# Fitting a nanobody to a glycine-containing loop on a DUF559 protein

A loop containing glycines gives a binder few side chains to grip, leaving mainly backbone amides and carbonyls that must be met at the right distance and angle. The site on this DUF559 domain-containing protein posed that problem, with a mixture of greasy and charged side chains around the loop. All structures and changes in binding described here were predicted by computation, and none was measured.

Target sequence: MRDDPFKQNTPHQLLVKSWIENAGIGTILEEDFGKYVVDIYIPDLLLGIEIDGPYHLKKRDRLRDGYLKESFGIDIWRISDKDIKVSYRGELIDRIMARVKEME

Starting nanobody: QVQLQESGGGLVQAGGSLRLSCAASGNTFNIDIMGWYRQAPGKERELVASILRNGFPYYADSVKGRFTISRDNAKNTVYLQMNSLKPEDTAVYYCAAAPKSPSIFLAFIRGENPYWGQGTQVTVSS

Computed backbone of the complex, before any changes:
């Protein structure tokens, strides 16, 4: 269980969590779904947000996302850690609000 | 228990402006979200705007850019500045509020708020 991938994502996880919670939407960090742990989980939206570091392997995304969808009904959105900056906050919140409207 | 009192409604010509106010009284310590719904005749009540205690606002697409929500936490009062009013903005406007919870915004937009005002009429004539 590596510190570098975990530590590299932890500050960005906290930042993204704060953006979402400051909009009044509850989140859970590092929620365990059996084979996989989801970086940021939004229970009310059945939505996981994954923060991908520089060593991310896209091939494993399909297996991971398929398992989470089939077993738990959870959709996964992926954000590159290099894209996580203040200018991205608005885009992410707008996307989340669009998801909220679709599920209403 | 919390009481909400709206004011500022009335009759205005299209293109005009109105400012609604809603003051909360009673046990208001835990109120986190305040906002406005509206209901036009023959239509379902719809969310117009909301604002968290931290100042984060939300606007329905139909009013974004024309309406501004703000609040004064010291007075437990929320305001809705309505500019560039259109006849389709005609409705009874209801103040709503809810105490803090983990997903307070999602609870609010679902309309399951514990506190509602009595409503104030806004009529926009062409």
């Amino acid at each position: 269980m590596r510190d570098d991938p975990f530590k590299q994502n932890t500050p960005h996880q906290l930042l993204v969590k704060s953006w979402i919670e400051n909009a009044g939407i509850g989140t859970i960090l590092e929620e365990d779904f059996g084979k996989y742990v989801v970086d940021i989980y939004i229970p009310d939206l059945l939505l996981g947000i994954e923060i991908d570091g520089p060593y991310h392997l896209k091939k494993r995304d399909r297996l991971r996302d398929g398992y989470l969808k089939e077993s738990f009904g959870i959709d996964i959105w992926r954000i590159s850690d290099k894209d996580i900056k203040v200018s991205y906050r608005g885009e992410l919140i707008d996307r989340i609000m669009a998801r909220v409207k679709e599920m209403e | 228990q919390v009481q909400l009192q709206e004011s500022g409604g009335g009759l205005v010509q299209a293109g005009g402006s109105l400012r609604l106010s809603c003051a909360a009284s009673g046990n208001t310590f835990n109120i986190d979200i305040m906002g406005w719904y509206r209901q036009a005749p023959g239509k379902e009540r719809e969310l117009v705007a909301s604002i968290l205690r931290n100042g984060f606002p939300y606007y329905a697409d139909s009013v974004k850019g024309r309406f501004t929500i703000s609040r004064d936490n010291a007075k437990n009062t929320v305001y809705l500045q309505m500019n560039s009013l259109k006849p389709e903005d005609t409705a009874v406007y209801y103040c709503a509020a809810a105490p803090k919870s983990p997903s307070i915004f999602l609870a609010f937009i679902r309309g399951e708020n514990p506190y509602w005002g009595q409503g104030t009429q806004v009529t926009v004539s062409s």

Numbering runs sequentially along each chain and follows no antibody scheme. In the starting model, binder residues 102 to 105, in CDR3, hydrogen-bonded to the backbone of target G24 and G26. CDR2 lay against target N22, A23 and M97, and framework residue D61 formed a salt bridge with target K101. Each mutant carried replacements in the nanobody and was compared with the incumbent, the best design up to that point.

## F56I/I104L/L106Y

The F56I/I104L/L106Y replacements sharply reduced predicted affinity. Binder F56 had rested on target A23, I104 had bonded to target G24 through its backbone, and L106 had nestled against target I25, D44 and V100. Tyrosine may have been too bulky for that last spot, but the mutant had no reliable pose in which to check.

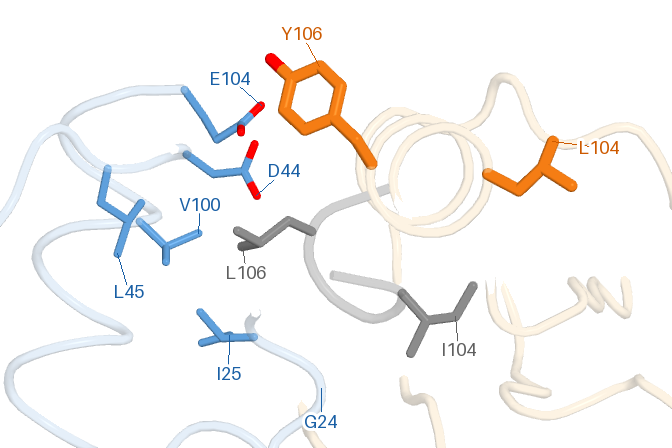
L106Y and I104L overlaid on the incumbent's pose near target G24, I25, D44 and V100, with old side chains gray, new ones orange and target residues blue. In every panel, a dashed line is a polar contact in that particular model; the description keeps to bonds found in a majority of the models.

## L52Y/S103G/L106M

L52Y/S103G/L106M made the nanobody bind far worse in the prediction, leaving its placement uncertain. Glycine removed the hydroxyl of binder S103, which had hydrogen-bonded to target G26 and D44. That was a plausible cost, though the leucines touching target A23 and I25 changed too.

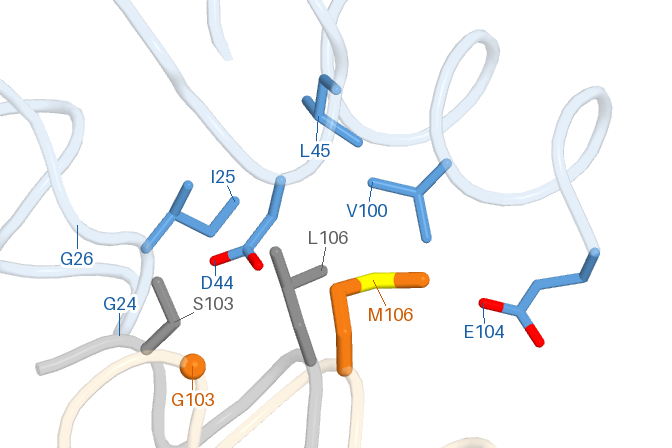
L106M and S103G overlaid on the incumbent's pose near target I25, G26, D44 and V100.

## F56L/I104Y/I109W

Modelled with the target, F56L/I104Y/I109W appeared to be a much weaker binder. It shrank the side chain on target A23 and put large rings beside target G24 and at binder position 109, which had only grazed target V100 and E104. No dependable complex emerged to separate these effects.

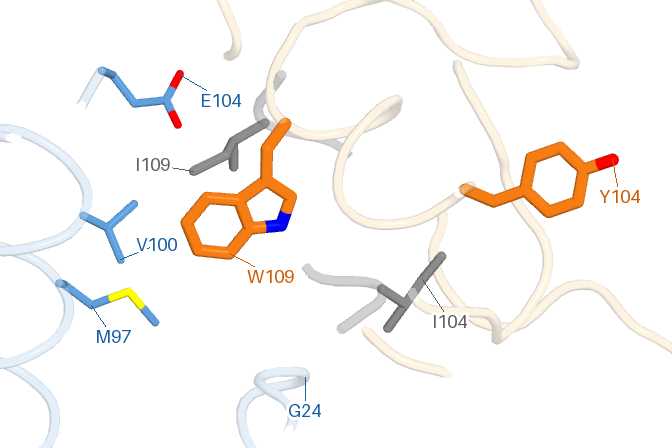
I109W and I104Y overlaid on the incumbent's pose near target G24, M97, V100 and E104.

## Y58R/I104R/F105W

Under Y58R/I104R/F105W, computed affinity fell steeply and the pose became uncertain. Binder Y58 and F105 had both leaned on target M97. A charged arginine and a larger indole may have suited that nonpolar surface poorly, while another arginine arrived beside target G24.

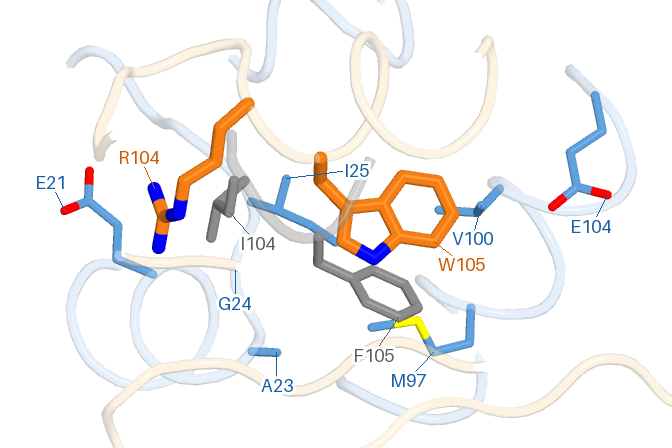
F105W and I104R near target G24, I25 and M97.

## F105Y

The F105Y replacement alone greatly reduced predicted affinity and left no credible pose. Binder F105 had packed against target G24, I25 and M97. Tyrosine adds only a hydroxyl, so this spot probably lacked either the room or a hydrogen-bonding partner for it.

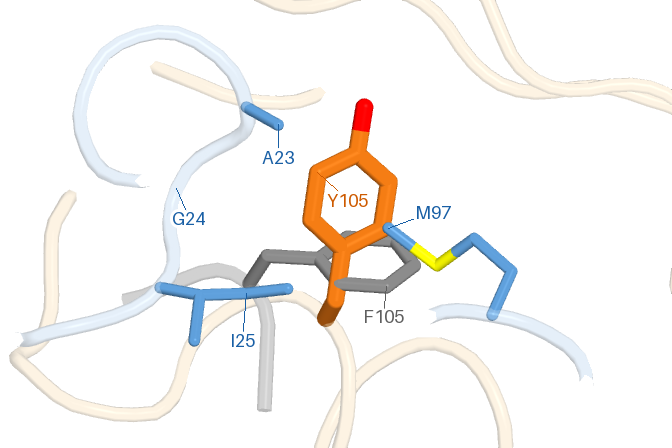
F105Y near target A23, G24, I25 and M97.

## L52K/F56Y/Y58W

With L52K/F56Y/Y58W, the nanobody was expected to bind far worse. These CDR2 positions had covered target A23 and M97. Added charge, polarity or bulk could each have disturbed that greasy contact, and without a settled pose none could be singled out.

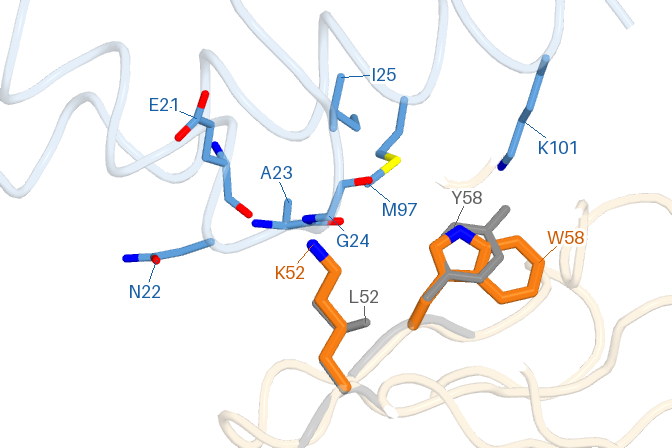
Y58W and L52K overlaid on the incumbent's pose near target A23, M97 and K101.

## Y58L/S103R/R110P

The modelled Y58L/S103R/R110P mutant seemed a far weaker binder and found no convincing position. It removed the ring on target M97, swapped the small serine by target G26 and D44 for a long arginine, and put proline where binder R110 had brushed D44. Offering that aspartate a new positive charge was evidently not enough in this combination.

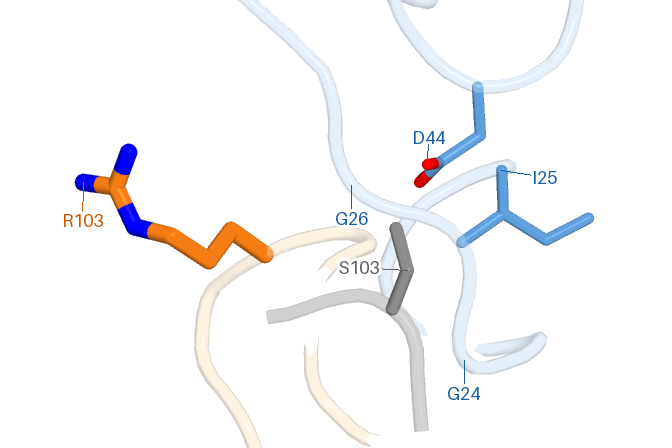
S103R overlaid on the incumbent's pose near target G24, I25, G26 and D44.

## N54S/I104L/R110N

Predicted affinity dropped heavily under N54S/I104L/R110N. Binder N54 had hydrogen-bonded to the backbone of target N22, which a shorter serine might not reach. The side chain beside target G24 and the charge near target D44 also changed, and no trustworthy pose showed which mattered.

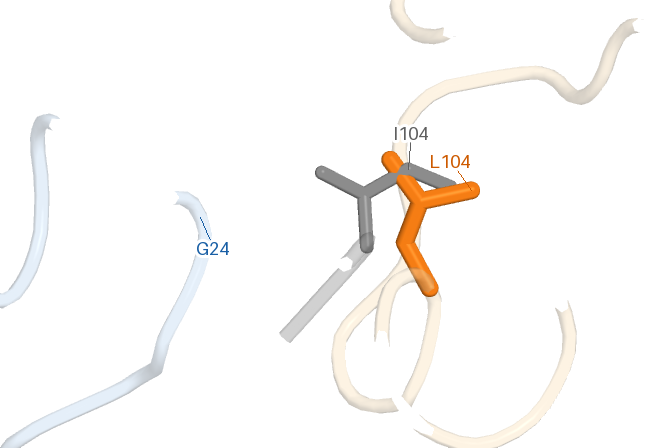
I104L overlaid on the incumbent's pose beside target G24.

## G111Q

The G111Q replacement enhanced predicted affinity. Neither residue at this CDR3 position touched the target steadily, yet binder I109 and R110 now packed against target E104, while F105 lost contact with target I25. Glycine is unusually flexible, so replacing it may have steadied the loop in a useful shape. This mutant became the incumbent.

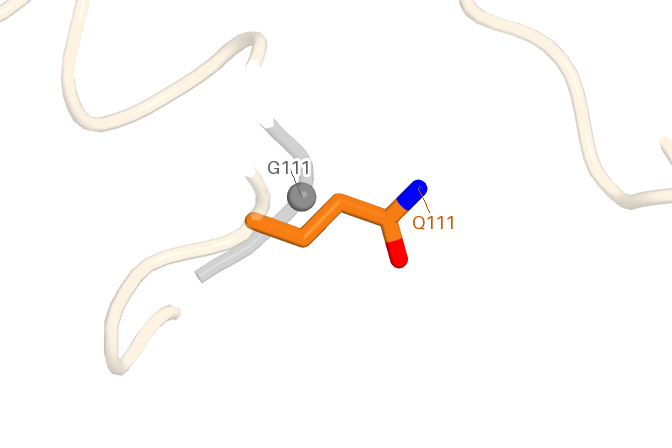
G111Q, with no target residue close enough to be drawn.

## P102F

P102F made the nanobody bind much worse in the model, with no dependable pose. Binder P102 had shared a backbone hydrogen bond with target G26. Proline restrains the chain, and in this version of CDR3 that restraint may have been needed to align the bond.

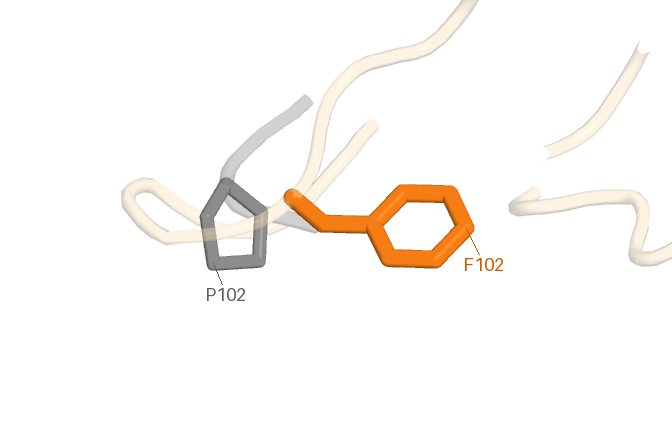
P102F, with no target residue near enough to appear.

## I104M

In the modelled complex, I104M looked a far weaker binder. Methionine kept the backbone bond to target G24 and added packing there, while binder F56 reached target I93. However, binder S103 lost its bond to target G26, and R110 lost its salt bridge to target D44 and its packing on E104. Isoleucine branches at the beta carbon, which favors an extended backbone, so the unbranched methionine may have let the loop shift.

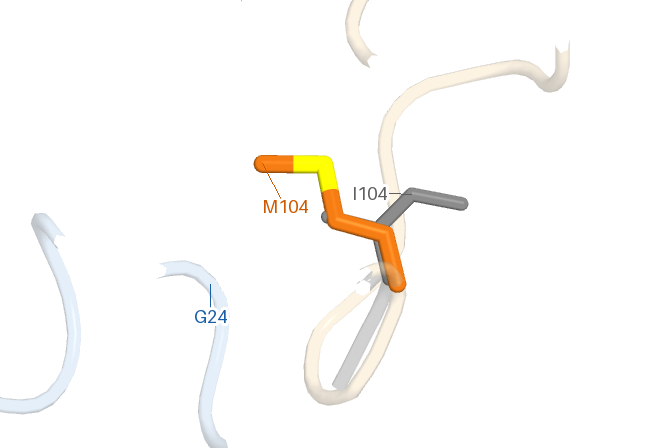
I104M beside target G24.

## Y58L/L106M/I109Y

Under Y58L/L106M/I109Y, expected affinity moved far downward. In the incumbent, binder Y58 lay on target M97 and K101, L106 on target I25, D44, L45 and V100, and I109 on target E104. The mutant reshaped all these contact points and could not be placed reliably, so the cause stayed open.

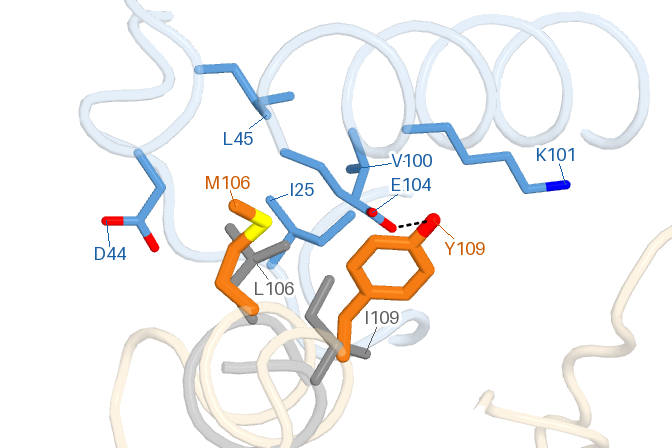
L106M and I109Y near target I25, D44, L45, V100 and E104.

## Y58F/P102L/L106E

The Y58F/P102L/L106E replacements cut predicted affinity severely and left the pose unresolved. Glutamate put a negative charge into a largely hydrophobic patch beside target D44, a likely penalty. The simultaneous loss of binder Y58's hydroxyl and of the proline by target G26 prevented firm attribution.

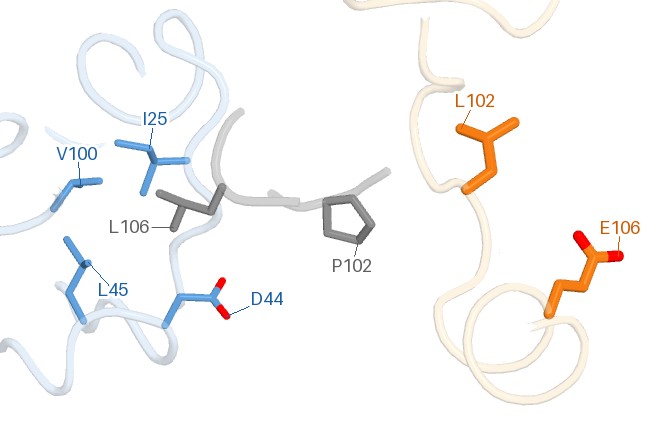
L106E and P102L overlaid on the incumbent's pose near target I25, D44, L45 and V100.

## F105L

F105L left predicted binding about the same. Leucine preserved the backbone bond to target G24 and the packing on G24 and M97. Binder F56 gained contact with target I93 and M97, and D61 with target K101, while R110 lost its packing and salt bridge with target E104. Position 105 apparently needed a nonpolar side chain but not a ring. The G111Q design remained the incumbent.

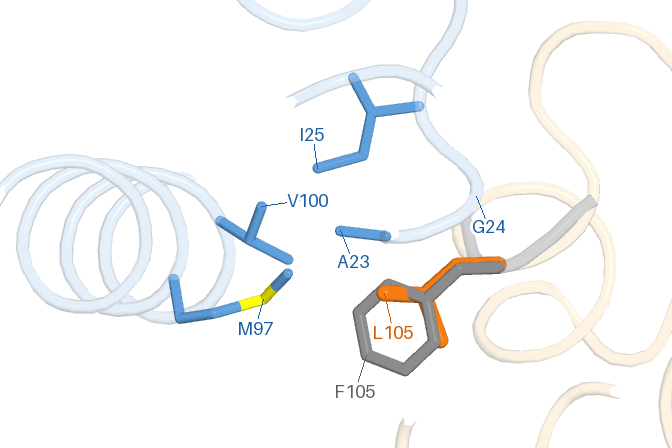
F105L near target G24, I25, M97 and V100.

## S103H/I104L/I109S

Modelling made S103H/I104L/I109S seem a much weaker binder, without a clear pose. Histidine may have been too large to reproduce serine's bonds to target G26 and D44. The mutant also lost beta branching beside target G24 and shortened the side chain on target E104.

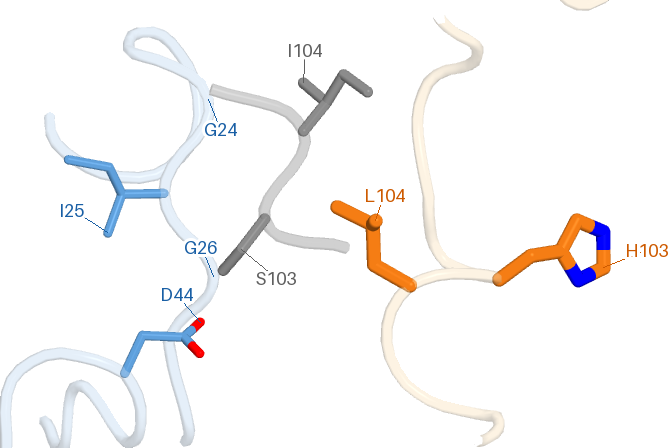
S103H and I104L overlaid on the incumbent's pose near target G24, G26 and D44.

## P57T/I104V/F105L

Under P57T/I104V/F105L, computed affinity rose. Binder V104 and L105 retained the backbone bonds to target G24, and position 57 in CDR2 made no steady contact before or after. Binder F56 gained packing on target I93 and D61 on target K101, while R110 lost its packing on target E104. Those shifts had also accompanied the neutral F105L, so the contacts did not explain the gain. Valine, unlike the other replacements at 104, did preserve beta branching. All three replacements passed into the new incumbent.

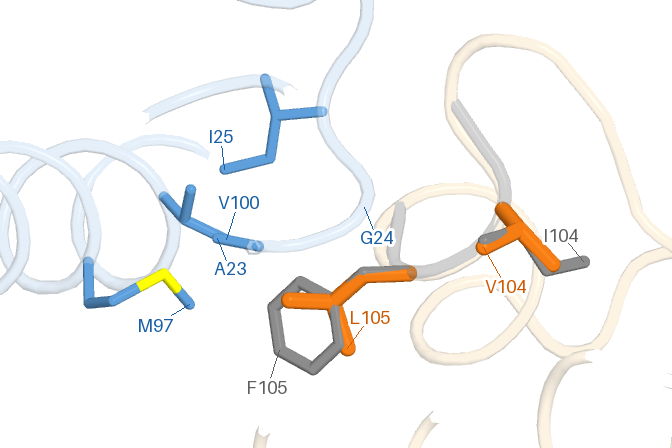
F105L and I104V near target G24, I25 and M97.

## R53I/K100P/P102F

The R53I/K100P/P102F replacements increased predicted affinity. Binder F102 kept the backbone bond to target G26 and spread its ring over target G26, T27, I28 and P43, while S103 gained packing on target I25. Binder positions 53 and 100 made no steady contact in either form.

P102F had fared badly alone in an earlier incumbent, so its effect seemed to depend on context. The new proline at 100 may have restored the restraint lost at 102, although R53I or the previously adopted replacements could also have contributed. All three replacements were kept.

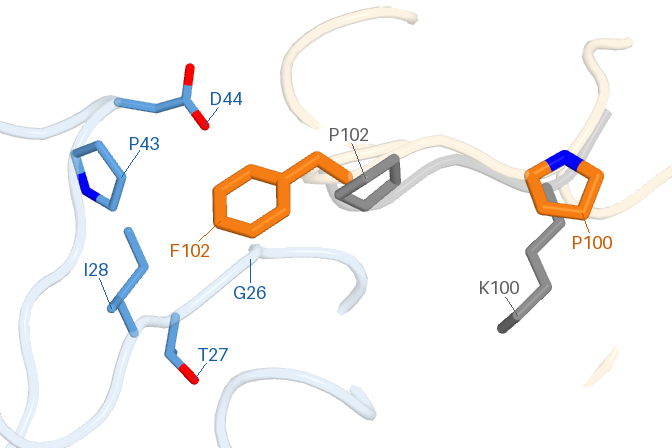
P102F and K100P near target G26, T27, I28, P43 and D44.

## What the predictions favor at this site

The best design carried R53I/P57T/K100P/P102F/I104V/F105L/G111Q. It was predicted to bind far better than the starting nanobody, with a confidently modelled interface.

Final nanobody: QVQLQESGGGLVQAGGSLRLSCAASGNTFNIDIMGWYRQAPGKERELVASILINGFTYYADSVKGRFTISRDNAKNTVYLQMNSLKPEDTAVYYCAAAPPSFSVLLAFIRQENPYWGQGTQVTVSS

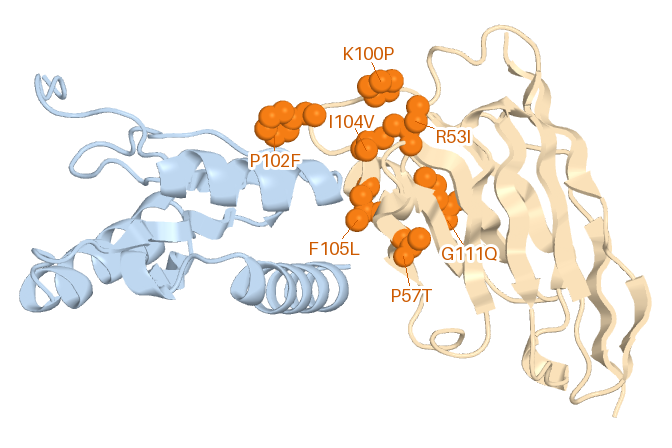
The whole final complex, with the target pale blue, the binder pale orange and side chains that differ from the start shown as orange spheres.

The predictions favored a CDR3 whose backbone paired with target G24 and G26. Along that stretch, the best binder had serine at 103 bonding to target G26 and D44, a beta-branched residue at 104, and leucine at 105 against target M97, where phenylalanine also served. Binder L106 covered target I25, L45 and V100. A ring at 102 reached target T27, I28 and P43, but succeeded only alongside other changes, including proline at 100. Glutamine was preferred to glycine at 111, despite making no steady contact.

Around this core, binder L52, F56 and Y58 supplied nonpolar cover for target A23, I93 and M97, and N54 bonded to the backbone of target N22. At the edges, binder D61 paired with target K101, and R110 with target D44 and E104.

The clearest things to avoid were a hydroxyl on the ring at 105, methionine at 104, and phenylalanine at 102 without supporting changes. Replacing S103 or L106, or adding charge to the greasy CDR2 face, was also disfavored, though only in combined mutants, which makes those warnings less certain.